# Designing a nanobody against RecX

The target is the regulatory protein RecX from a Bacillota bacterium.

Target sequence: MNPDSAADSAAAKRRAIKLLAARDRTAHELHTRLSRDYEPSVVEEVLAYLEDRGYIDDGRFARNYVDQRNRFRPTGNLGLSHELAAKGVPSAIIETVLNSPEEELDLAKRLLSQRAPTWQGLPGERRLRRAYGLLERRGFPWQTARAAVTQVLDSDLQKD

Starting nanobody, numbered sequentially along its chain: QVQLVESGGGLVQAGGSLRLSCAASGLTRSIYLMGWFRQAPGKEREFVAAIYRYGGTEYADSVKGRFTISRDNSKNTQYLQMNSLKPEDTAVYYCAAGTGKDARTVSGYDYWGQGTQVTVSS

In silico complex, binder last:
Amino acid sequence: MNPDSAADSAAAKRRAIKLLAARDRTAHELHTRLSRDYEPSVVEEVLAYLEDRGYIDDGRFARNYVDQRNRFRPTGNLGLSHELAAKGVPSAIIETVLNSPEEELDLAKRLLSQRAPTWQGLPGERRLRRAYGLLERRGFPWQTARAAVTQVLDSDLQKD
Amino acid sequence: QVQLVESGGGLVQAGGSLRLSCAASGLTRSIYLMGWFRQAPGKEREFVAAIYRYGGTEYADSVKGRFTISRDNSKNTQYLQMNSLKPEDTAVYYCAAGTGKDARTVSGYDYWGQGTQVTVSS
Repeated sequence: MNPDSAADSAAAKRRAIKLLAARDRTAHELHTRLSRDYEPSVVEEVLAYLEDRGYIDDGRFARNYVDQRNRFRPTGNLGLSHELAAKGVPSAIIETVLNSPEEELDLAKRLLSQRAPTWQGLPGERRLRRAYGLLERRGFPWQTARAAVTQVLDSDLQKD
Repeated sequence: QVQLVESGGGLVQAGGSLRLSCAASGLTRSIYLMGWFRQAPGKEREFVAAIYRYGGTEYADSVKGRFTISRDNSKNTQYLQMNSLKPEDTAVYYCAAGTGKDARTVSGYDYWGQGTQVTVSS
């Protein structure tokens, strides 16, 4: 074993463990950080070590990410896919953690119900424009956005 | 049992392009390194390119900038895109897999394909 390689591996592991102590991370995030200072073979060995011991797990990261978004910042499947891909989560894993169509619709309806009172003084056309804009920015696909707006805002308009 | 099957070789004119594929089966978690070597008649196998499990790459100086190695983990397949081909690139190209210690030497690889011929005419 090359002594310089063994020392680099130990140092890279210590740095990775410190990074993980602060928060969960994807393999891609750690790869990017470690690649600045360590050779490719060292980085690959450290990531394999961490994955083997469960310190990194892109599936766990993605599941927790979606759960947190669902609870605190409702986001449509297009948005979730984009955000997870930007963090380096493989597409095969992303597909396993996205919300079902029913869950996605419920999230869109919840988001609209929370925001609709802030639009009460607006004409109906402007309320619709605000609702579709919000859902688009949050990454909801058009079919889900249309269903959510119809079920939440058409009902409110009928009450009025 | 790990098995590697190359495809995509053939005859191409100088300046042309070719894409080699290596389909792998039986890979274990201990296999962190996939690579390509080539062997011209009467010469030793020489390193061409390698890709690690998490995406790191290495290239021989003679192909850097012209060849690109990539991997599709969903298909257990790696690819070698060869652009700006030269007659000197003529060889049998071998796919290889190993434990990731030394990407540039044959000793770093435990499993080998049977090879695919690439011929570059002037």

Every structure and binding outcome here comes from computation, and none has been measured.

## The CDR2 loop and its surroundings

Binder E58, in CDR2, only grazes target P40, while K101, in CDR3, forms a salt bridge with target E45. Is predicted binding worse or better with E58M+K101N?

Prediction: Worse. The candidate has no reliable placement on the target, so the starting design remains the incumbent, the best so far. Losing the charge pair is a plausible cause, though the methionine may also contribute.

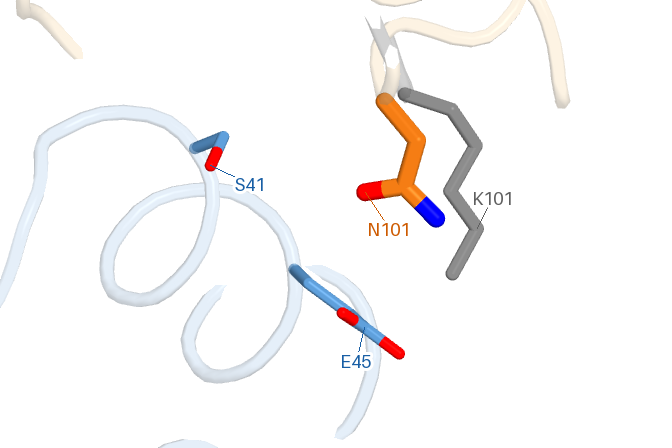
K101N, overlaid on the incumbent's pose near target S41 and E45, with the old side chain gray, the new one orange and target residues blue. Throughout, dashed lines are the polar contacts of just the one model drawn; the description keeps to bonds found in a majority of the models.

Binder Y54 lies against target A27, E44, L47, A48 and E51 and hydrogen-bonds to E51. Its backbone, like that of neighbouring G55, bonds to target E44. What consequence is Y54F+G55T expected to have?

Prediction: Binding becomes weaker, and no clear binding mode emerges. Phenylalanine keeps the ring but has no hydroxyl to offer target E51, and branched threonine may distort a turn that glycine makes easily. Either could explain the loss.

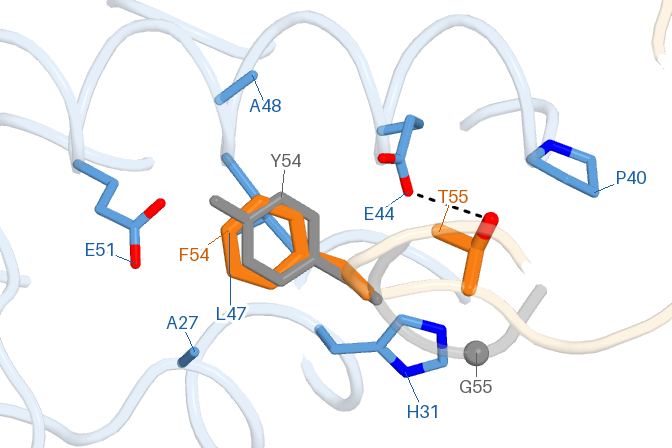
Y54F+G55T with target A27, E44, L47, A48 and E51.

Binder Y52 rests against target P40, S41 and E44, and binder G56 makes a backbone hydrogen bond to that glutamate. Should we expect tighter or looser binding after Y52W+G56S?

Prediction: Much tighter, and this candidate becomes the incumbent. W52 covers the same target residues as the tyrosine did. S56 keeps the backbone bond and adds another to target H31, side-chain hydrogen bonds to H31 and E44, and packing against P40 and E44. Binder R53 loses its salt bridge with target E51. The new contacts suggest that a small hydroxyl side chain suits this polar spot, but the larger ring may share the credit.

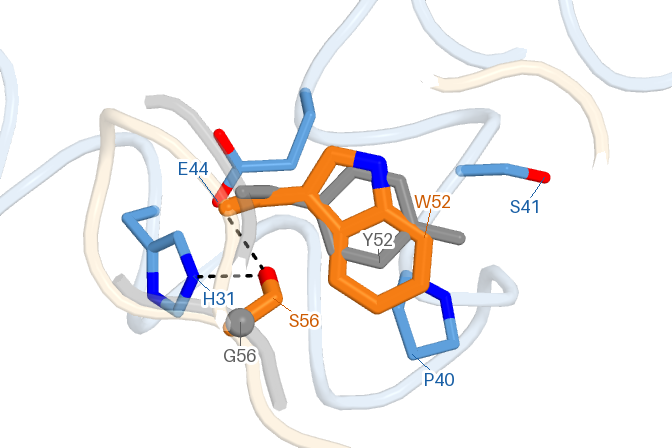
Y52W+G56S with target H31, P40, S41 and E44.

Binder S56 now links target H31 and E44, while Y54 still lies over the target patch around L47. Would Y54R+S56W hurt how the modelled binder sticks?

Prediction: Yes, badly. The candidate finds no convincing position. Arginine might seem suited to the nearby glutamates, but it probably replaces the ring's packing poorly, and tryptophan may be too bulky for the serine's site.

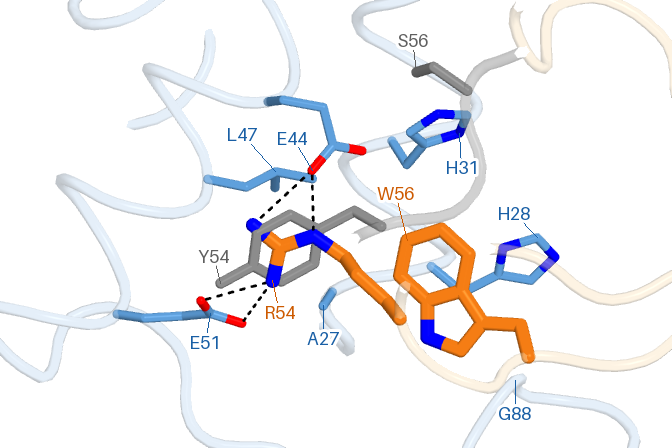
Y54R+S56W with target A27, H31, E44, L47 and E51.

Binder R53 and G55 both hold target E44 through backbone hydrogen bonds. Does R53N+G55T sacrifice predicted binding strength?

Prediction: Yes, a great deal, and the docking becomes uncertain. A backbone bond can still depend on the side chain, which influences the shapes a loop can take. G55T has now appeared in two losing candidates, which casts suspicion on it without isolating it.

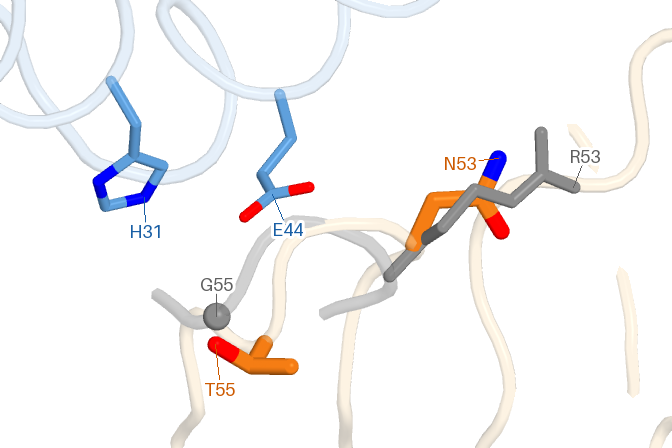
R53N+G55T with target H31 and E44.

## Position 53 and the neighbouring loops

Binder R53 touches target E44 through its backbone, and Y54 spans the target surface from A27 to E51. Is computed binding increased, decreased or unchanged by R53K+Y54I?

Prediction: Greatly decreased, with no trustworthy complex to inspect. Lysine preserves the positive charge, whereas isoleucine gives up both ring and hydroxyl, so position 54 is the likelier source of trouble.

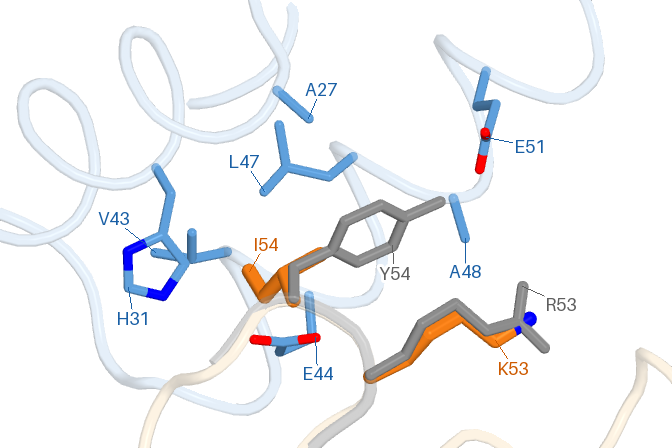
R53K+Y54I overlaid on the incumbent's pose, with target A27, E44, L47 and E51.

In CDR1, binder R29 forms a salt bridge with target D52, while R53 in CDR2 has its backbone bond to target E44. Is predicted binding worse or better with R29N+R53I?

Prediction: Far worse. The binder's location is left unresolved. Removing two positive charges may weaken attraction to this acidic face, or branched isoleucine may strain CDR2.

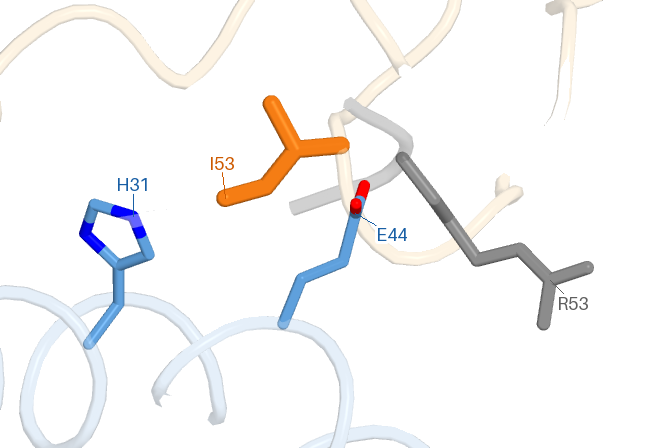
R53I with target H31 and E44.

Binder Y32 touched target A48 in the starting design but has no lasting contact in the incumbent, where R53 bonds to target E44 by its backbone. What consequence should Y32V+R53Y have for binding?

Prediction: Essentially none, and the incumbent stays. V32 makes no consistent contact, and Y53 preserves the backbone bond. Binder E58 settles against target P40, while R29 loses its bridge to target D52. Position 53 can apparently do without a positive charge in this setting.

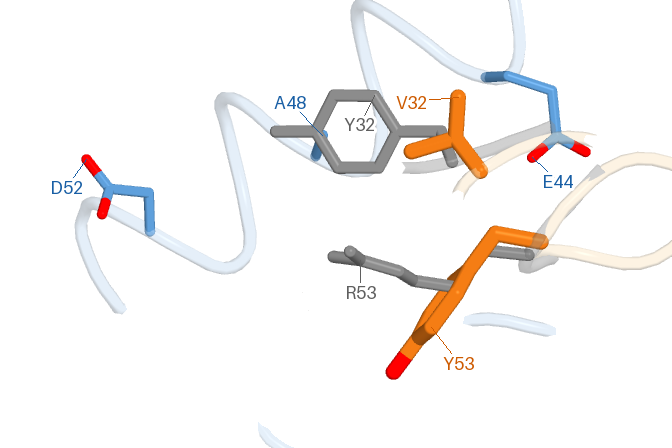
Y32V+R53Y with target E44, A48 and D52.

Return to binder R53 and Y54, both bonded to target E44, with the tyrosine also lying over target L47 and A48. Is modelled binding tighter or looser after R53N+Y54V?

Prediction: Much looser, with no well-defined fit. Valine is hydrophobic but probably too short to cover the tyrosine's patch, and its side chain cannot hydrogen-bond to target E51. R53N, present in an earlier loss too, may add to the damage.

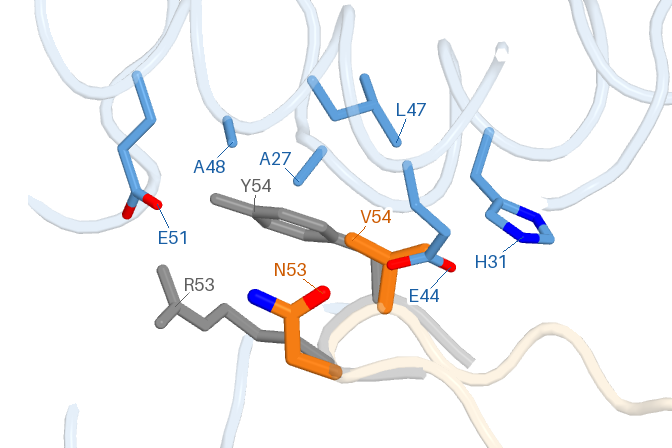
R53N+Y54V overlaid on the incumbent's pose, with target E44, L47, A48 and E51.

Binder R29 pairs with target D52, while V106 in CDR3 has no regular partner on the target. Would R29S+V106I be expected to hurt binding?

Prediction: No, likely no real effect, and neither mutation is kept. Neither new residue holds on to the target. The R29 salt bridge therefore looks dispensable, which shifts suspicion for the R29N+R53I loss toward the isoleucine or the combination.

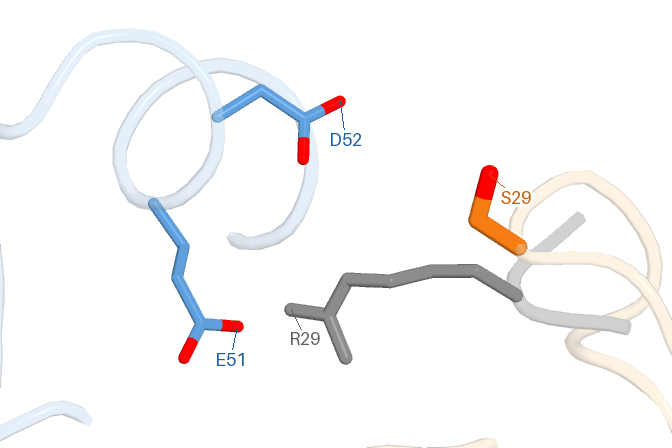
R29S with target E51 and D52.

Binder R53 still offers only its backbone to target E44, and G108 in CDR3 makes no persistent contact. Does R53K+G108S sacrifice computed binding strength?

Prediction: No, strength improves, and this is the new incumbent. K53 keeps the backbone bond and forms a salt bridge with target E51. Binder Y32 gains a hydrogen bond to the backbone of target E45, while R29 lets go of target D52. Lysine may place its charge better than arginine here. S108 has no stable contact, though it could help indirectly. The earlier R53K+Y54I loss now points more firmly to Y54I.

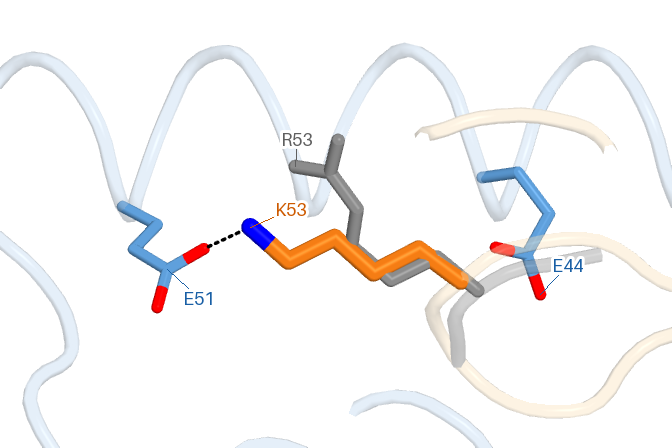
R53K with target E44 and E51.

## The aromatic residues and the CDR2 turn

Binder Y32 now rests on target E44 and A48 and bonds to the E45 backbone, while binder Y54 covers the patch around target L47. Is predicted binding increased, decreased or unchanged by Y32I+Y54I?

Prediction: Sharply decreased, and no dependable arrangement appears. Hydrophobic character alone seems insufficient, since isoleucine supplies neither a flat face to lay on the target helix nor a polar tip.

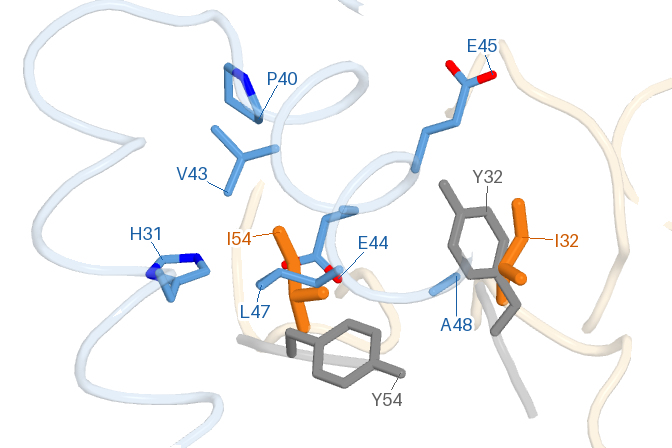
Y32I+Y54I overlaid on the incumbent's pose, with target E44, E45, L47 and A48.

Binder Y54 reaches across target L47 to bond with E51, and it joins G55 in backbone bonding to target E44. Is modelled binding worse or better with Y54W+G55A?

Prediction: Far worse. The candidate cannot be placed with any assurance. Both mutations look conservative, but tryptophan changes the ring's size and the position of its hydrogen-bond donor, and even alanine's methyl group may disturb the turn.

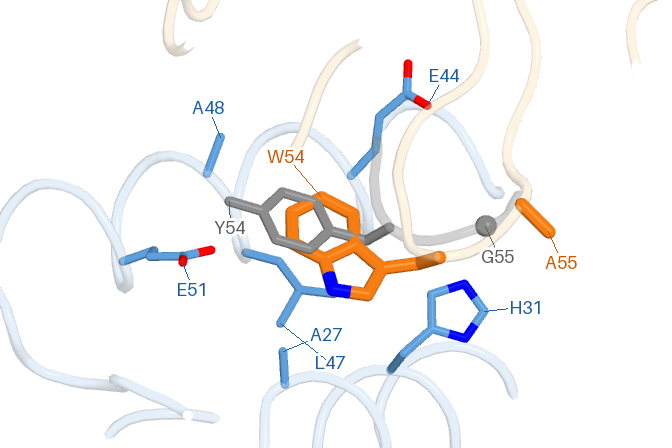
Y54W+G55A with target A27, H31, E44, L47 and E51.

Binder W52 now leans on target S41 and E44, and Y54 continues along the same helix to target E51. What consequence is expected from W52H+Y54Q?

Prediction: Binding becomes much weaker, with no settled orientation. Both replacements can form hydrogen bonds, but they are smaller and more polar, so they probably give up much of the packing along the helix.

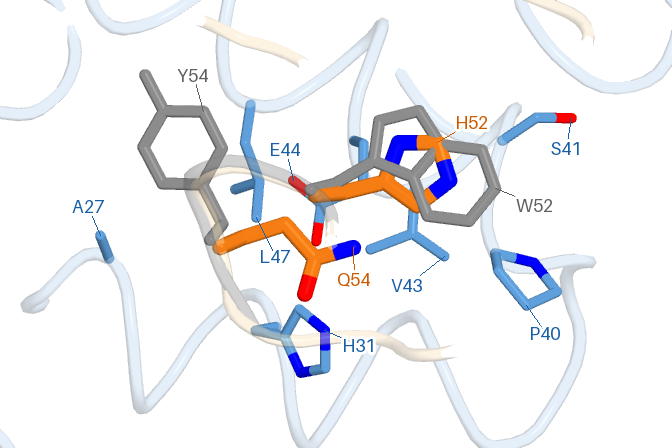
W52H+Y54Q overlaid on the incumbent's pose, with target P40, S41, E44 and L47.

Binder Y54 hydrogen-bonds to target E51, and binder K101 pairs with target E45. Is computed binding tighter or looser after Y54D+K101Y?

Prediction: Much looser, and the complex is poorly defined. Electrostatics offers a likely reason: aspartate brings a negative charge between target E44 and E51, just as K101Y removes a positive partner for target E45.

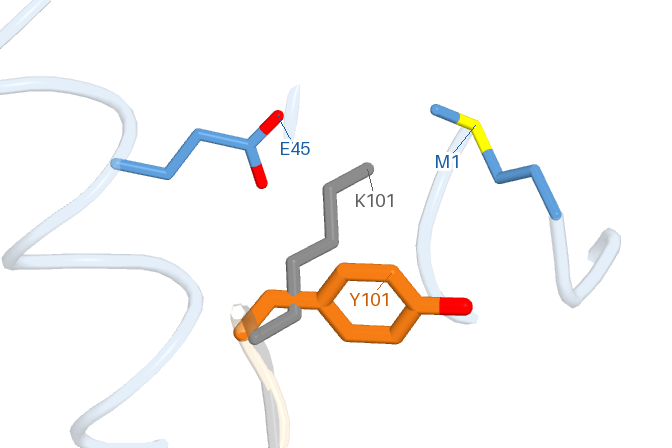
K101Y overlaid on the incumbent's pose, with target M1 and E45.

Binder G55 bonds to target E44 through its backbone, while S56 hydrogen-bonds to target H31 and E44 and touches P40. Would G55A+S56N hurt the binder's predicted grip?

Prediction: Yes, severely. No credible binding mode remains, even with Y54 intact. Alanine may bend the turn unfavourably, and asparagine may be too long to reproduce the serine's bonds.

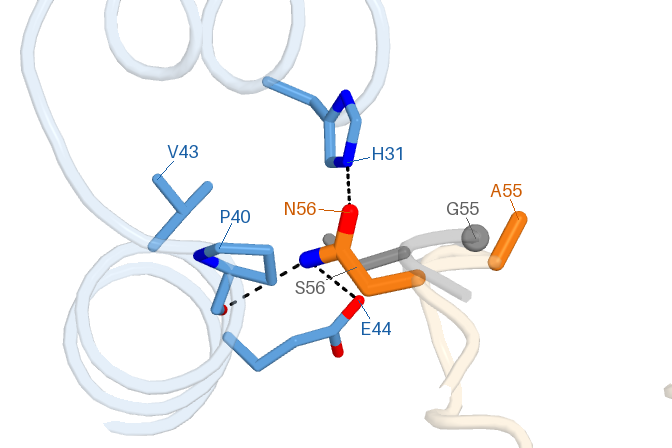
G55A+S56N with target H31, P40, V43 and E44.

Binder Y32 contacts target E44, E45 and A48, and binder Y54 contacts target A27, E44, L47, A48 and E51. Does Y32R+Y54M sacrifice modelled binding strength?

Prediction: Yes, heavily. M54 keeps the backbone bond and still touches target E44 and L47, but loses A27, A48 and E51. R32 finds no lasting partner. Binder K53 loses its bonds to target E44 and E51, and K101 its bridge to target E45, although E58 gains contact with target P40. The tyrosines may together seat the loops so that neighbouring bonds can form.

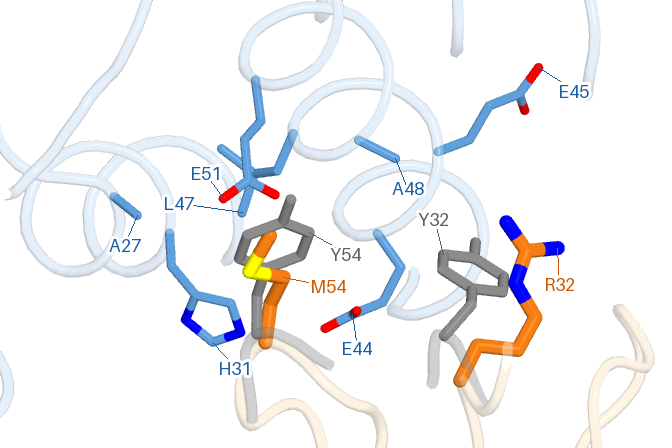
Y32R+Y54M with target A27, E44, E45, L47, A48 and E51.

Binder W52 covers target S41 and E44, and Y54 covers the adjoining target surface around L47 and A48. Is expected binding increased, decreased or unchanged by W52S+Y54N?

Prediction: Greatly decreased, leaving the binder's position in doubt. Small polar side chains probably cannot replace the broad contact that the two rings provide.

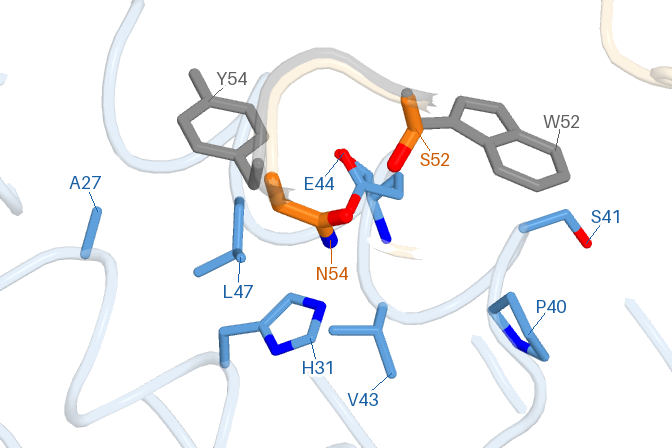
W52S+Y54N overlaid on the incumbent's pose, with target A27, S41, E44 and L47.

## The whole interface

The best design carries Y52W+R53K+G56S+G108S. It is predicted to bind far better than the starting nanobody, with moderate confidence in the modelled interface.

Final sequence: QVQLVESGGGLVQAGGSLRLSCAASGLTRSIYLMGWFRQAPGKEREFVAAIWKYGSTEYADSVKGRFTISRDNSKNTQYLQMNSLKPEDTAVYYCAAGTGKDARTVSSYDYWGQGTQVTVSS

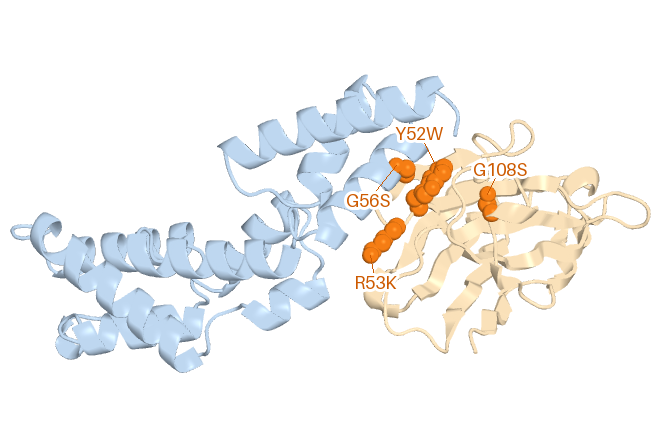
The final complex, with the target pale blue, the binder pale orange and side chains that differ from the start as orange spheres.

What does this target want from a binder? The predictions favor a CDR2 loop whose backbone, from positions 53 to 56, hydrogen-bonds to target E44. On that loop they favor tryptophan at 52 against target S41 and E44, lysine at 53 toward target E51, tyrosine at 54 over target A27, L47 and A48 with a bond to E51, glycine at 55, and a small serine at 56 between target H31 and E44. Binder Y32 and K101 support the loop by engaging target E45. Position 53 allows some variety, and the salt bridge from binder R29 appears optional.

The predictions argue against replacing binder Y54, adding a side chain at 55, enlarging S56 or removing the charge of K101. Every candidate that did so fared worse, although mutations always came in pairs, so each individual preference is an inference. The best supported is Y54, whose flat ring and hydroxyl seem well matched to a small hydrophobic patch bordered by glutamates.